Tuning a helical minibinder against 5-hydroxyisourate hydrolase

The surface of 5-hydroxyisourate hydrolase covered by the binder is built from several strands, an adjoining loop and the enzyme's C-terminal tail. It presents aliphatic side chains and a tyrosine ring, interspersed with polar side chains and exposed backbone. The binder, a helical protein of 63 residues, is varied through successive candidates, each made from and compared with the best design so far, called the current lead. Every structure described here, and every gain, loss or lack of change, is estimated by computation rather than measured.

Target sequence: MFSMKSVVAGMLIAGTSSMAFAAGNPLSVHVLNIENGLPSPDVTVTLERKESGQWVELNQAVTNEQGRIGELYPDGESLVEGTYRVVFATGDWFAEHNTSTFFPEIPVVFTMDAALDHYHVPLLLSPYGFSTYRGN

Starting binder: GIKEGLEILEYKRASSPMSLFVLAIFKSAGLIDDEAMEMVKKFYRKNYGEEKAEILIRALKFL

In silico complex, binder last:
């Protein structure tokens, strides 16, 4: 007796298994405040792509409680190879924390191509300086 | 490698503070393991005041 429950479970498992192996989002960012050693939640980050010599906004999101945006590339879109910029709205973030900063925002320009499944752009942040690099 | 670099810094401790950015790069490249990370924490505790060492060690958790 092959119950309707067995058929539904099989279809759901097959469906979830296929979706579980789908490629993840190609771009993430992370903000760490090196002044206190803590992640920076609630930082607005804007993603742009250079198109015909102009920056075109693709997405905007806010860092979570771990200072991360795990899926900054627009949902459901395949990576388009090109030149990208992420703009961290750190001036507004510092102002909300009653701190002056030299940097009203921090733009980071980089390239993405299909050579990697995922790109990660960390920001080590202070009011006086910052560091960025290609992370994991 | 990185373990040798940490040993040299421990030897010359007074003049060479460890950079979080350099550690982030080494970690990103897969060149720093748990043993090396513990050596960095020991270096911070030994060479900085308690408050500054705590901030730096906390930052290492989020790299």

Two binder helices meet the target in the starting model. On helix 2, Leu20 lies against target Ile34, while Phe21 touches target Leu124, Ser131 and Tyr133. Binder Ala24 and Ile25 also rest on that tyrosine, and Ser28 forms hydrogen bonds with target Arg134 and Asn136. On helix 4, Ile55, Arg58 and Ala59 follow the target segment from Asn36 to Leu38, and Phe62 covers target Leu32 and Pro39.

The first candidate carries Arg58→Lys, and the modelled interaction gets weaker. The arginine donates a hydrogen bond to the backbone of target Asn36 and lies along Gly37 and Leu38, whereas the lysine variant cannot be placed reliably. Since both residues are positively charged, the reach and hydrogen-bonding geometry of the guanidinium group probably matter more than charge alone. The starting design remains the current lead.

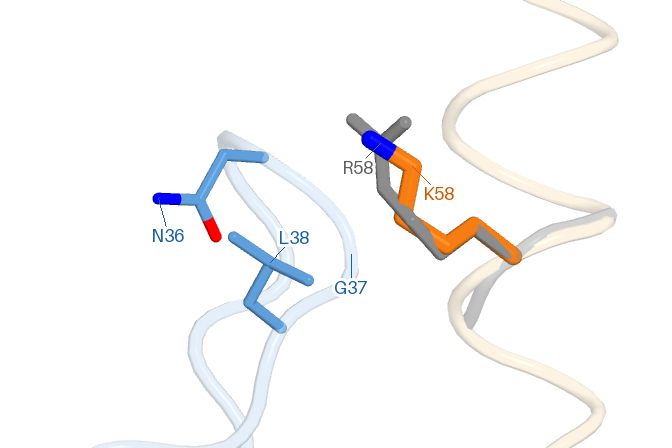
Arg58→Lys beside target Asn36, Gly37 and Leu38, with the old side chain in gray, the new one in orange and target residues in blue. Only one of the repeated predictions is pictured each time, with dashes for its possible hydrogen bonds; a bond that most other predictions lack is treated as absent in the text.

Phe21→Ser + Arg58→Thr + Ala59→Ser also weakens the modelled interaction and is dropped. It removes the ring that meets target Leu124, Ser131 and Tyr133, shortens the side chain bonded to target Asn36, and adds a hydroxyl beside target Gly37. No dependable pose emerges. Lost packing is a plausible cause, although the three effects cannot be separated.

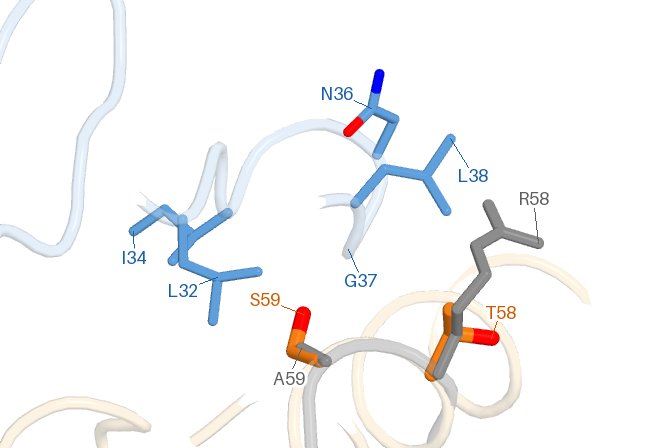
Arg58→Thr and Ala59→Ser with target Leu32, Ile34, Asn36, Gly37 and Leu38.

With Ala24→Asp + Ile55→Thr + Arg58→Ser, the predicted interaction is weaker, and the current lead stands. Binder Ala24 and Ile55 originally offer nonpolar surfaces to target Tyr133 and Asn36, respectively. Making both more polar while removing the arginine may undermine the two helices at once, but the variant's position is too uncertain to show new contacts.

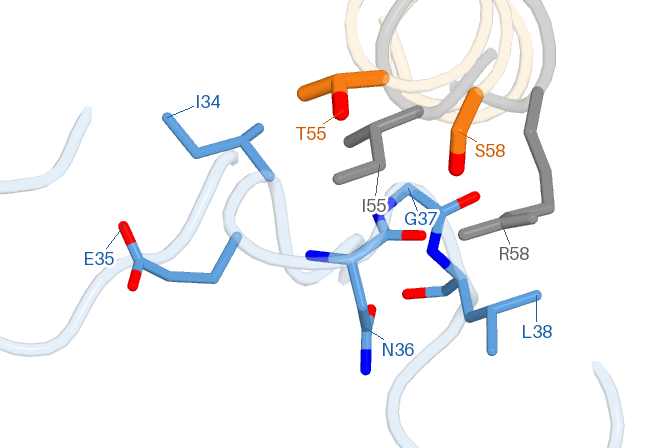
Arg58→Ser and Ile55→Thr, laid onto the earlier design's pose, beside target Ile34 through Leu38.

Leu20→Trp gives a weaker modelled interaction and is not kept. The leucine makes an aliphatic contact with target Ile34, and with tryptophan in its place the binder has no well-defined position. The large, rigid indole may be difficult to accommodate against this loop.

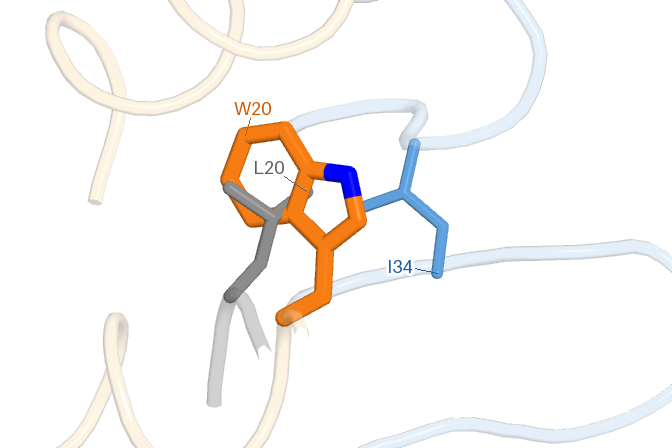
Leu20→Trp, laid onto the earlier design's pose, next to target Ile34.

Ser16→Pro makes the modelled interaction stronger, and this candidate becomes the current lead. Neither residue has a persistent contact with the target, but the binder shifts its pose. Binder Pro17 now meets target Ile34, while Phe62 gains packing against target Leu38 and a hydrogen bond from its backbone to target Arg68. Proline restricts backbone rotation, so it may act indirectly by shaping the beginning of helix 2.

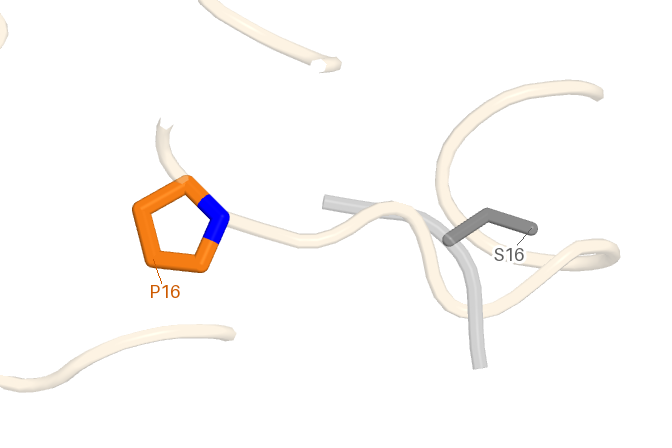
Ser16→Pro, with the old binder laid onto the new pose and no target residue near enough to draw.

On this background, Phe62→Asn strengthens the modelled interaction and is carried forward. The phenylalanine touches target Leu32, Leu38 and Pro39. Asparagine retains only Leu32 among these, keeps the backbone link to target Arg68, and adds a hydrogen bond to the backbone of target Gly37. Pairing with an exposed peptide group appears to be worth more here than broader hydrophobic coverage.

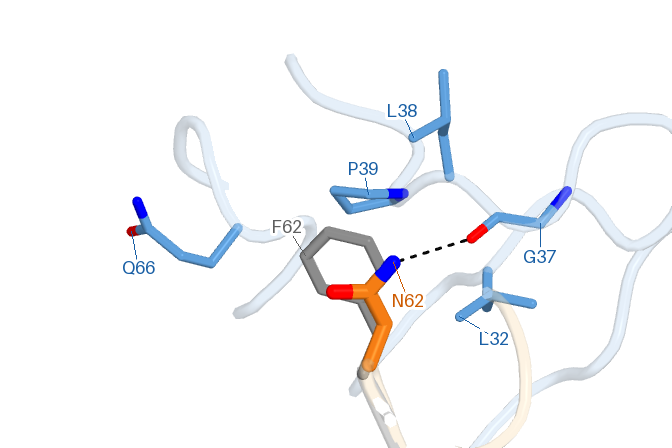
Phe62→Asn among target Leu32, Gly37, Leu38, Pro39 and Gln66.

The pair Tyr11→Lys + Ala29→Glu yields a stronger predicted interaction, and both mutations enter the current lead. Neither position, on helices 1 and 2 respectively, touches the target consistently before or after. The only contact change is that binder Ser28 loses a hydrogen bond to the backbone of target Asn136, so the contacts do not explain the gain.

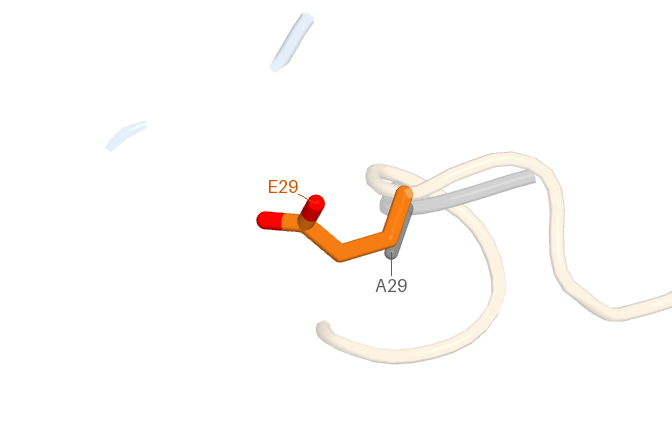
Ala29→Glu, with no target residue close enough to be shown.

After Phe21→His + Phe26→Tyr + Tyr44→Trp, the modelled interaction gets stronger, and all three mutations are retained. Histidine preserves the ring contacts with target Ser131 and Tyr133, gives up Leu124, and forms a hydrogen bond with the serine. An imidazole, being both flat and polar, suits a site that places a hydroxyl beside an aromatic ring. Binder positions 26 and 44 have no steady target contact in either form, but they could influence the fold, so the gain cannot be assigned to histidine alone.

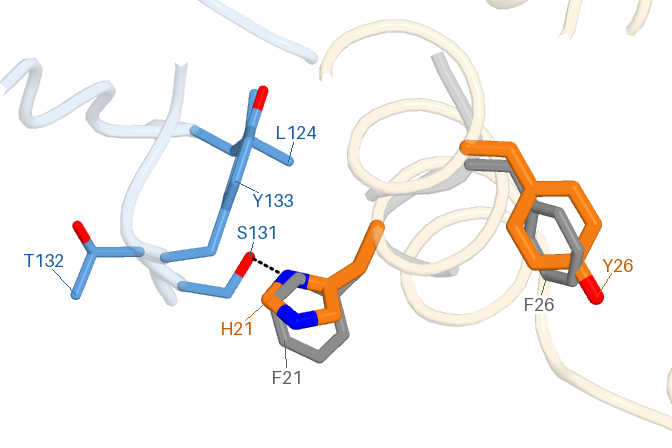
Phe21→His and Phe26→Tyr with target Leu124, Ser131, Thr132 and Tyr133.

Leu63→Asn leaves the modelled interaction much weaker and is discarded. In the current lead, this C-terminal leucine rests against target Leu32 and Leu124, and its backbone bonds to target Arg68. Asparagine keeps the Leu32 contact and finds a hydrogen bond to target Tyr133, but loses Leu124, and the backbones of binder residues 62 and 63 both release Arg68. The new bond apparently cannot replace the hydrophobic anchoring of the terminus.

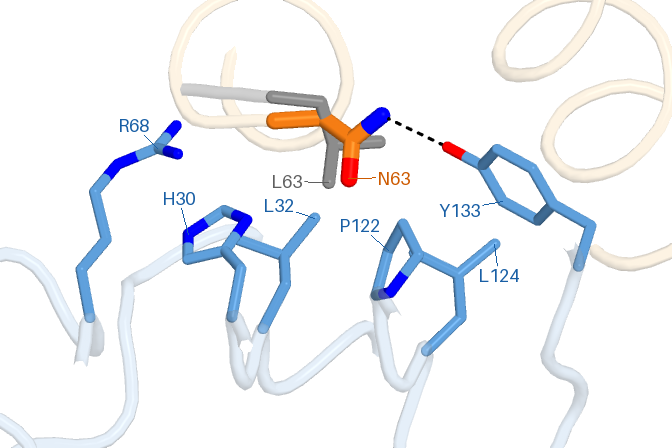
Leu63→Asn among target His30, Leu32, Arg68, Pro122, Leu124 and Tyr133.

For His21→Met + Ile55→Leu + Arg58→Tyr, the predicted interaction is far weaker, leaving the current lead in place. These mutations replace the side chains bonded to target Ser131 and Asn36 and alter the branching of another that touches Asn36. Losing those hydrogen bonds may be responsible, though there is no trustworthy pose in which to check.

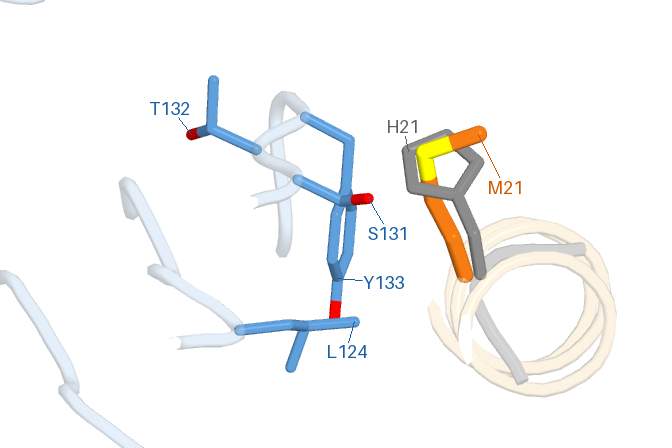
His21→Met beside target Leu124, Ser131, Thr132 and Tyr133.

Ala59→Gln sharply weakens the modelled interaction and is set aside. The alanine methyl group sits directly against target Gly37, and the glutamine variant has no convincing placement. Glycine lets a helix approach closely, so a longer side chain probably lacks room.

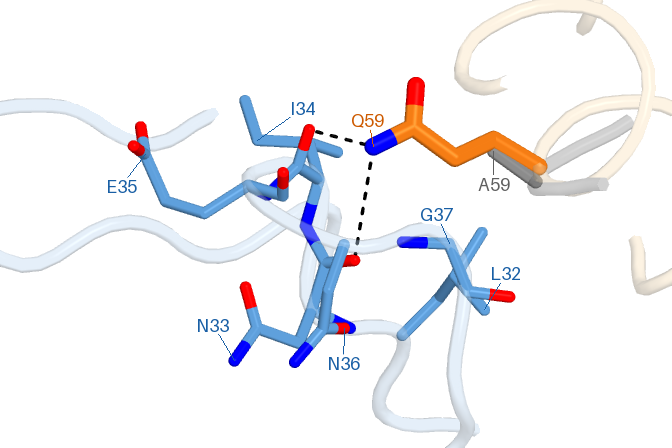
Ala59→Gln facing the target segment from Leu32 to Gly37.

Combining Pro17→Leu + Ala24→Ile + Ile55→Gln makes the modelled interaction much weaker, and none is kept. Binder Leu17 extends beyond target Ile34 to Leu124, Gly129, Phe130 and Ser131. Binder Ile24 adds target Leu124 to its Tyr133 contact, and Gln55 still touches target Asn36. Elsewhere, binder Lys52 bonds to the backbone of target Glu35, and Asn62 gains contacts with target His30 and Pro39. However, binder His21 and Ile25 come away from target Tyr133, and Ser28 loses its backbone bond to target Asn136. The new contacts seem a poor exchange for the seating of helix 2 along the target's tail.

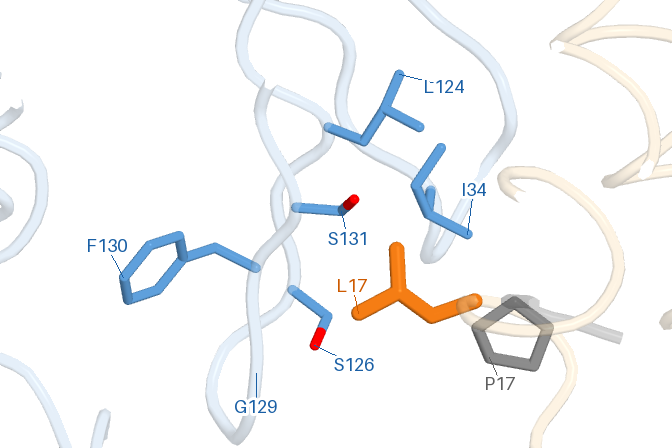
Pro17→Leu with target Ile34, Leu124, Ser126, Gly129, Phe130 and Ser131.

With Ile25→Met, the modelled interaction is essentially unchanged, and the current lead keeps its isoleucine. Both side chains lie against target Tyr133, suggesting that either a branched or a flexible hydrophobic residue can supply the surface this ring needs.

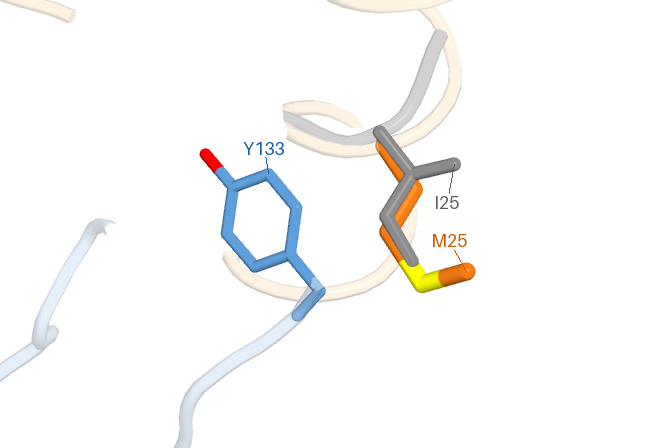
Ile25→Met next to target Tyr133.

Ile55→Met + Ala59→Val + Leu63→Asn produces a far weaker predicted interaction and goes no further. The original residues contact target Asn36, Gly37 and the Leu32–Leu124 pair, respectively, while the variant cannot be positioned with confidence. The terminal asparagine is already unfavorable alone, and valine may add crowding at the glycine. The effect of methionine is unresolved.

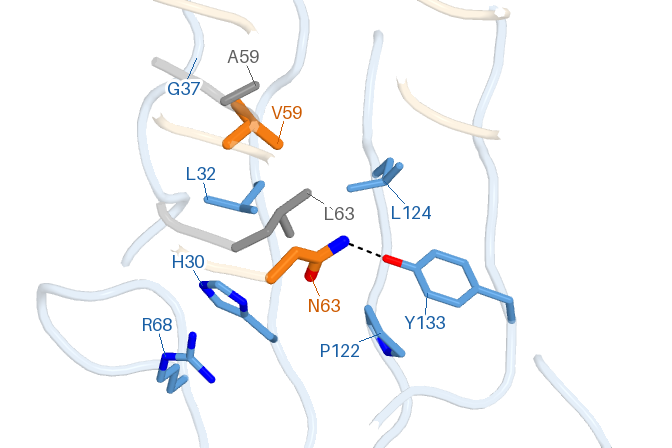
Leu63→Asn and Ala59→Val with target residues including Leu32, Gly37, Arg68, Leu124 and Tyr133.

The modelled interaction weakens greatly with Pro17→Leu + His21→Gly, so the current lead is retained. Leucine keeps target Ile34 and reaches Gly129 and Phe130, while binder Leu20 and Asn62 pick up target Leu124 and Leu32, respectively. Glycine, however, only grazes target Leu124 and Ser131, with neither the histidine's hydrogen bond nor its Tyr133 contact. Removing the ring is a likely cost, although replacing the proline may also contribute.

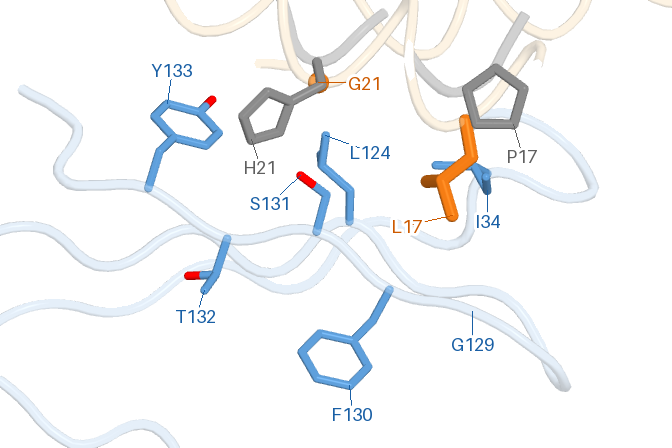
Pro17→Leu and His21→Gly with target Ile34, Leu124 and Gly129 through Tyr133.

Pro17→Leu + Ile25→Val + Asn62→Thr likewise gives a much weaker modelled interaction and is rejected. Binder Leu17 again spans target Ile34, Gly129 and Phe130, Leu20 gains target Leu124, and Val25 stays on target Tyr133. Threonine touches target Leu32 and keeps the backbone bond to Arg68, but lacks the hydrogen bond to target Gly37, which binder Ala59 also ceases to touch. Disengagement from this glycine may explain the decline. Every candidate containing Leu17 fares poorly, but none tests it alone.

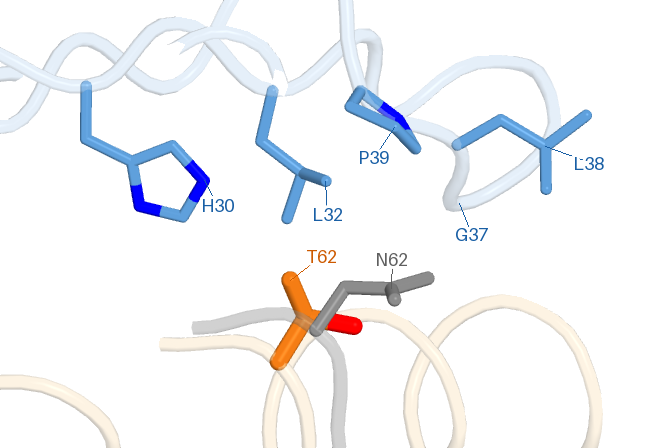
Asn62→Thr among target His30, Leu32, Gly37, Leu38 and Pro39.

Under Ala24→Ile + Arg58→Gln, the predicted interaction becomes far weaker, and neither mutation is adopted. A bulkier residue replaces the alanine on target Tyr133, and a shorter, neutral one replaces the arginine along target Asn36 to Leu38. No reliable pose results, which would fit the sensitivity seen with lysine at position 58.

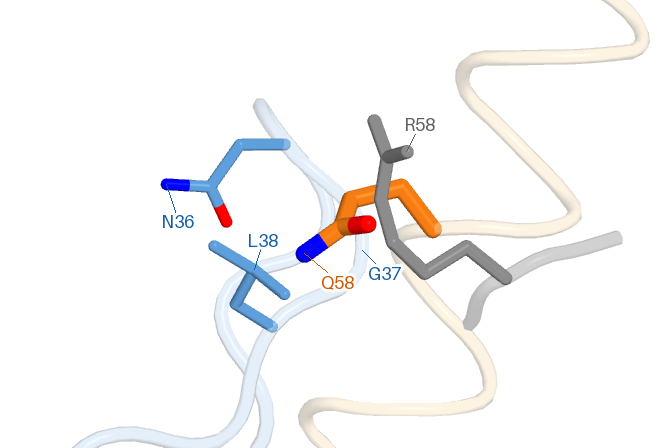
Arg58→Gln, laid onto the earlier design's pose, beside target Asn36, Gly37 and Leu38.

Ala24→Glu + Arg58→Tyr + Asn62→His greatly weakens the modelled interaction, and the current lead holds. It introduces a charge at the position facing target Tyr133 and replaces the side chains bonded to the backbone of target Asn36 and Gly37. Rigid rings may be unable to reproduce those bonds, though the variant's placement is too doubtful to tell.

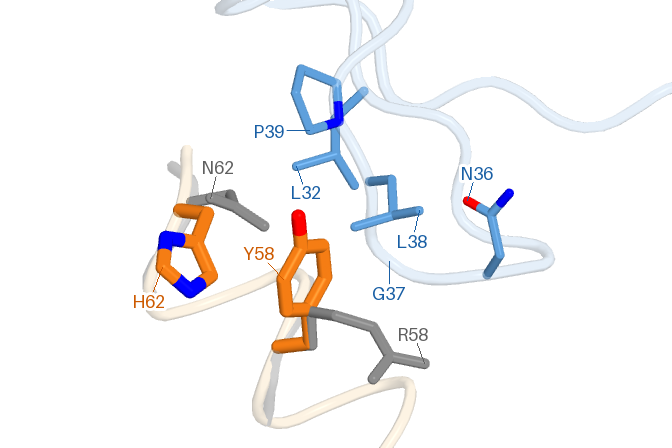
Arg58→Tyr and Asn62→His, laid onto the earlier design's pose, with target Leu32 and Asn36 through Pro39.

With Leu20→Trp + Arg58→Tyr, the modelled interaction is much weaker, and the candidate is dropped. Large aromatics replace the leucine on target Ile34 and the arginine bonded to target Asn36, leaving no clear binding pose. The tryptophan is unfavorable alone in the starting design, and tyrosine may compound the problem.

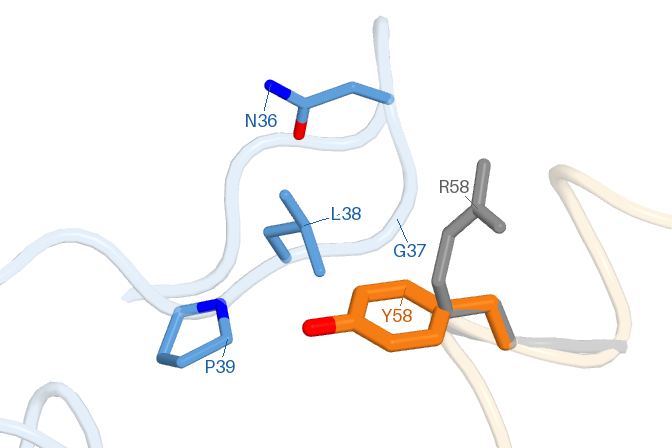
Arg58→Tyr, laid onto the earlier design's pose, beside target Asn36, Gly37, Leu38 and Pro39.

The best design overall therefore carries Tyr11→Lys + Ser16→Pro + Phe21→His + Phe26→Tyr + Ala29→Glu + Tyr44→Trp + Phe62→Asn. Its modelled interaction is far stronger than that of the starting binder, and its interface is predicted with confidence.

Final binder: GIKEGLEILEKKRASPPMSLHVLAIYKSEGLIDDEAMEMVKKFWRKNYGEEKAEILIRALKNL

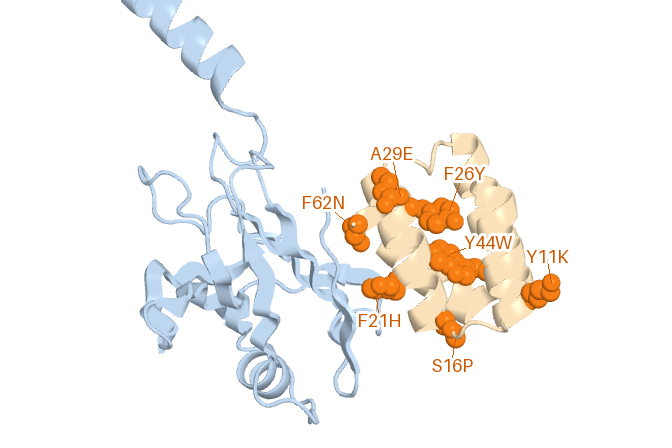
The whole final complex, with the target in pale blue, the binder in pale orange and side chains that differ from the start as orange spheres.

Against this target, the predictions favor a binder that pairs with exposed backbone while covering the neighboring hydrophobic side chains. On helix 4, this means arginine at 58 and asparagine at 62, bonded to the backbone of target Asn36 and Gly37, with Ile55 alongside and a small alanine at 59 allowing close approach. A leucine at binder position 63 covers target Leu32 and Leu124 and appears to hold the terminal backbone against target Arg68.

On helix 2, the favored arrangement has Pro17 and Leu20 against target Ile34 and, at 21, a ring able to hydrogen-bond to target Ser131. That ring joins Ala24 and a hydrophobic residue at 25, either isoleucine or methionine, around target Tyr133, while Ser28 meets the end of the target's tail. Proline at binder position 16 helps without steady contact. The predictions argue against replacing binder Arg58, enlarging residues 20 or 59, making residue 63 polar, or gaining extra contacts at the expense of those with target Gly37 and Tyr133.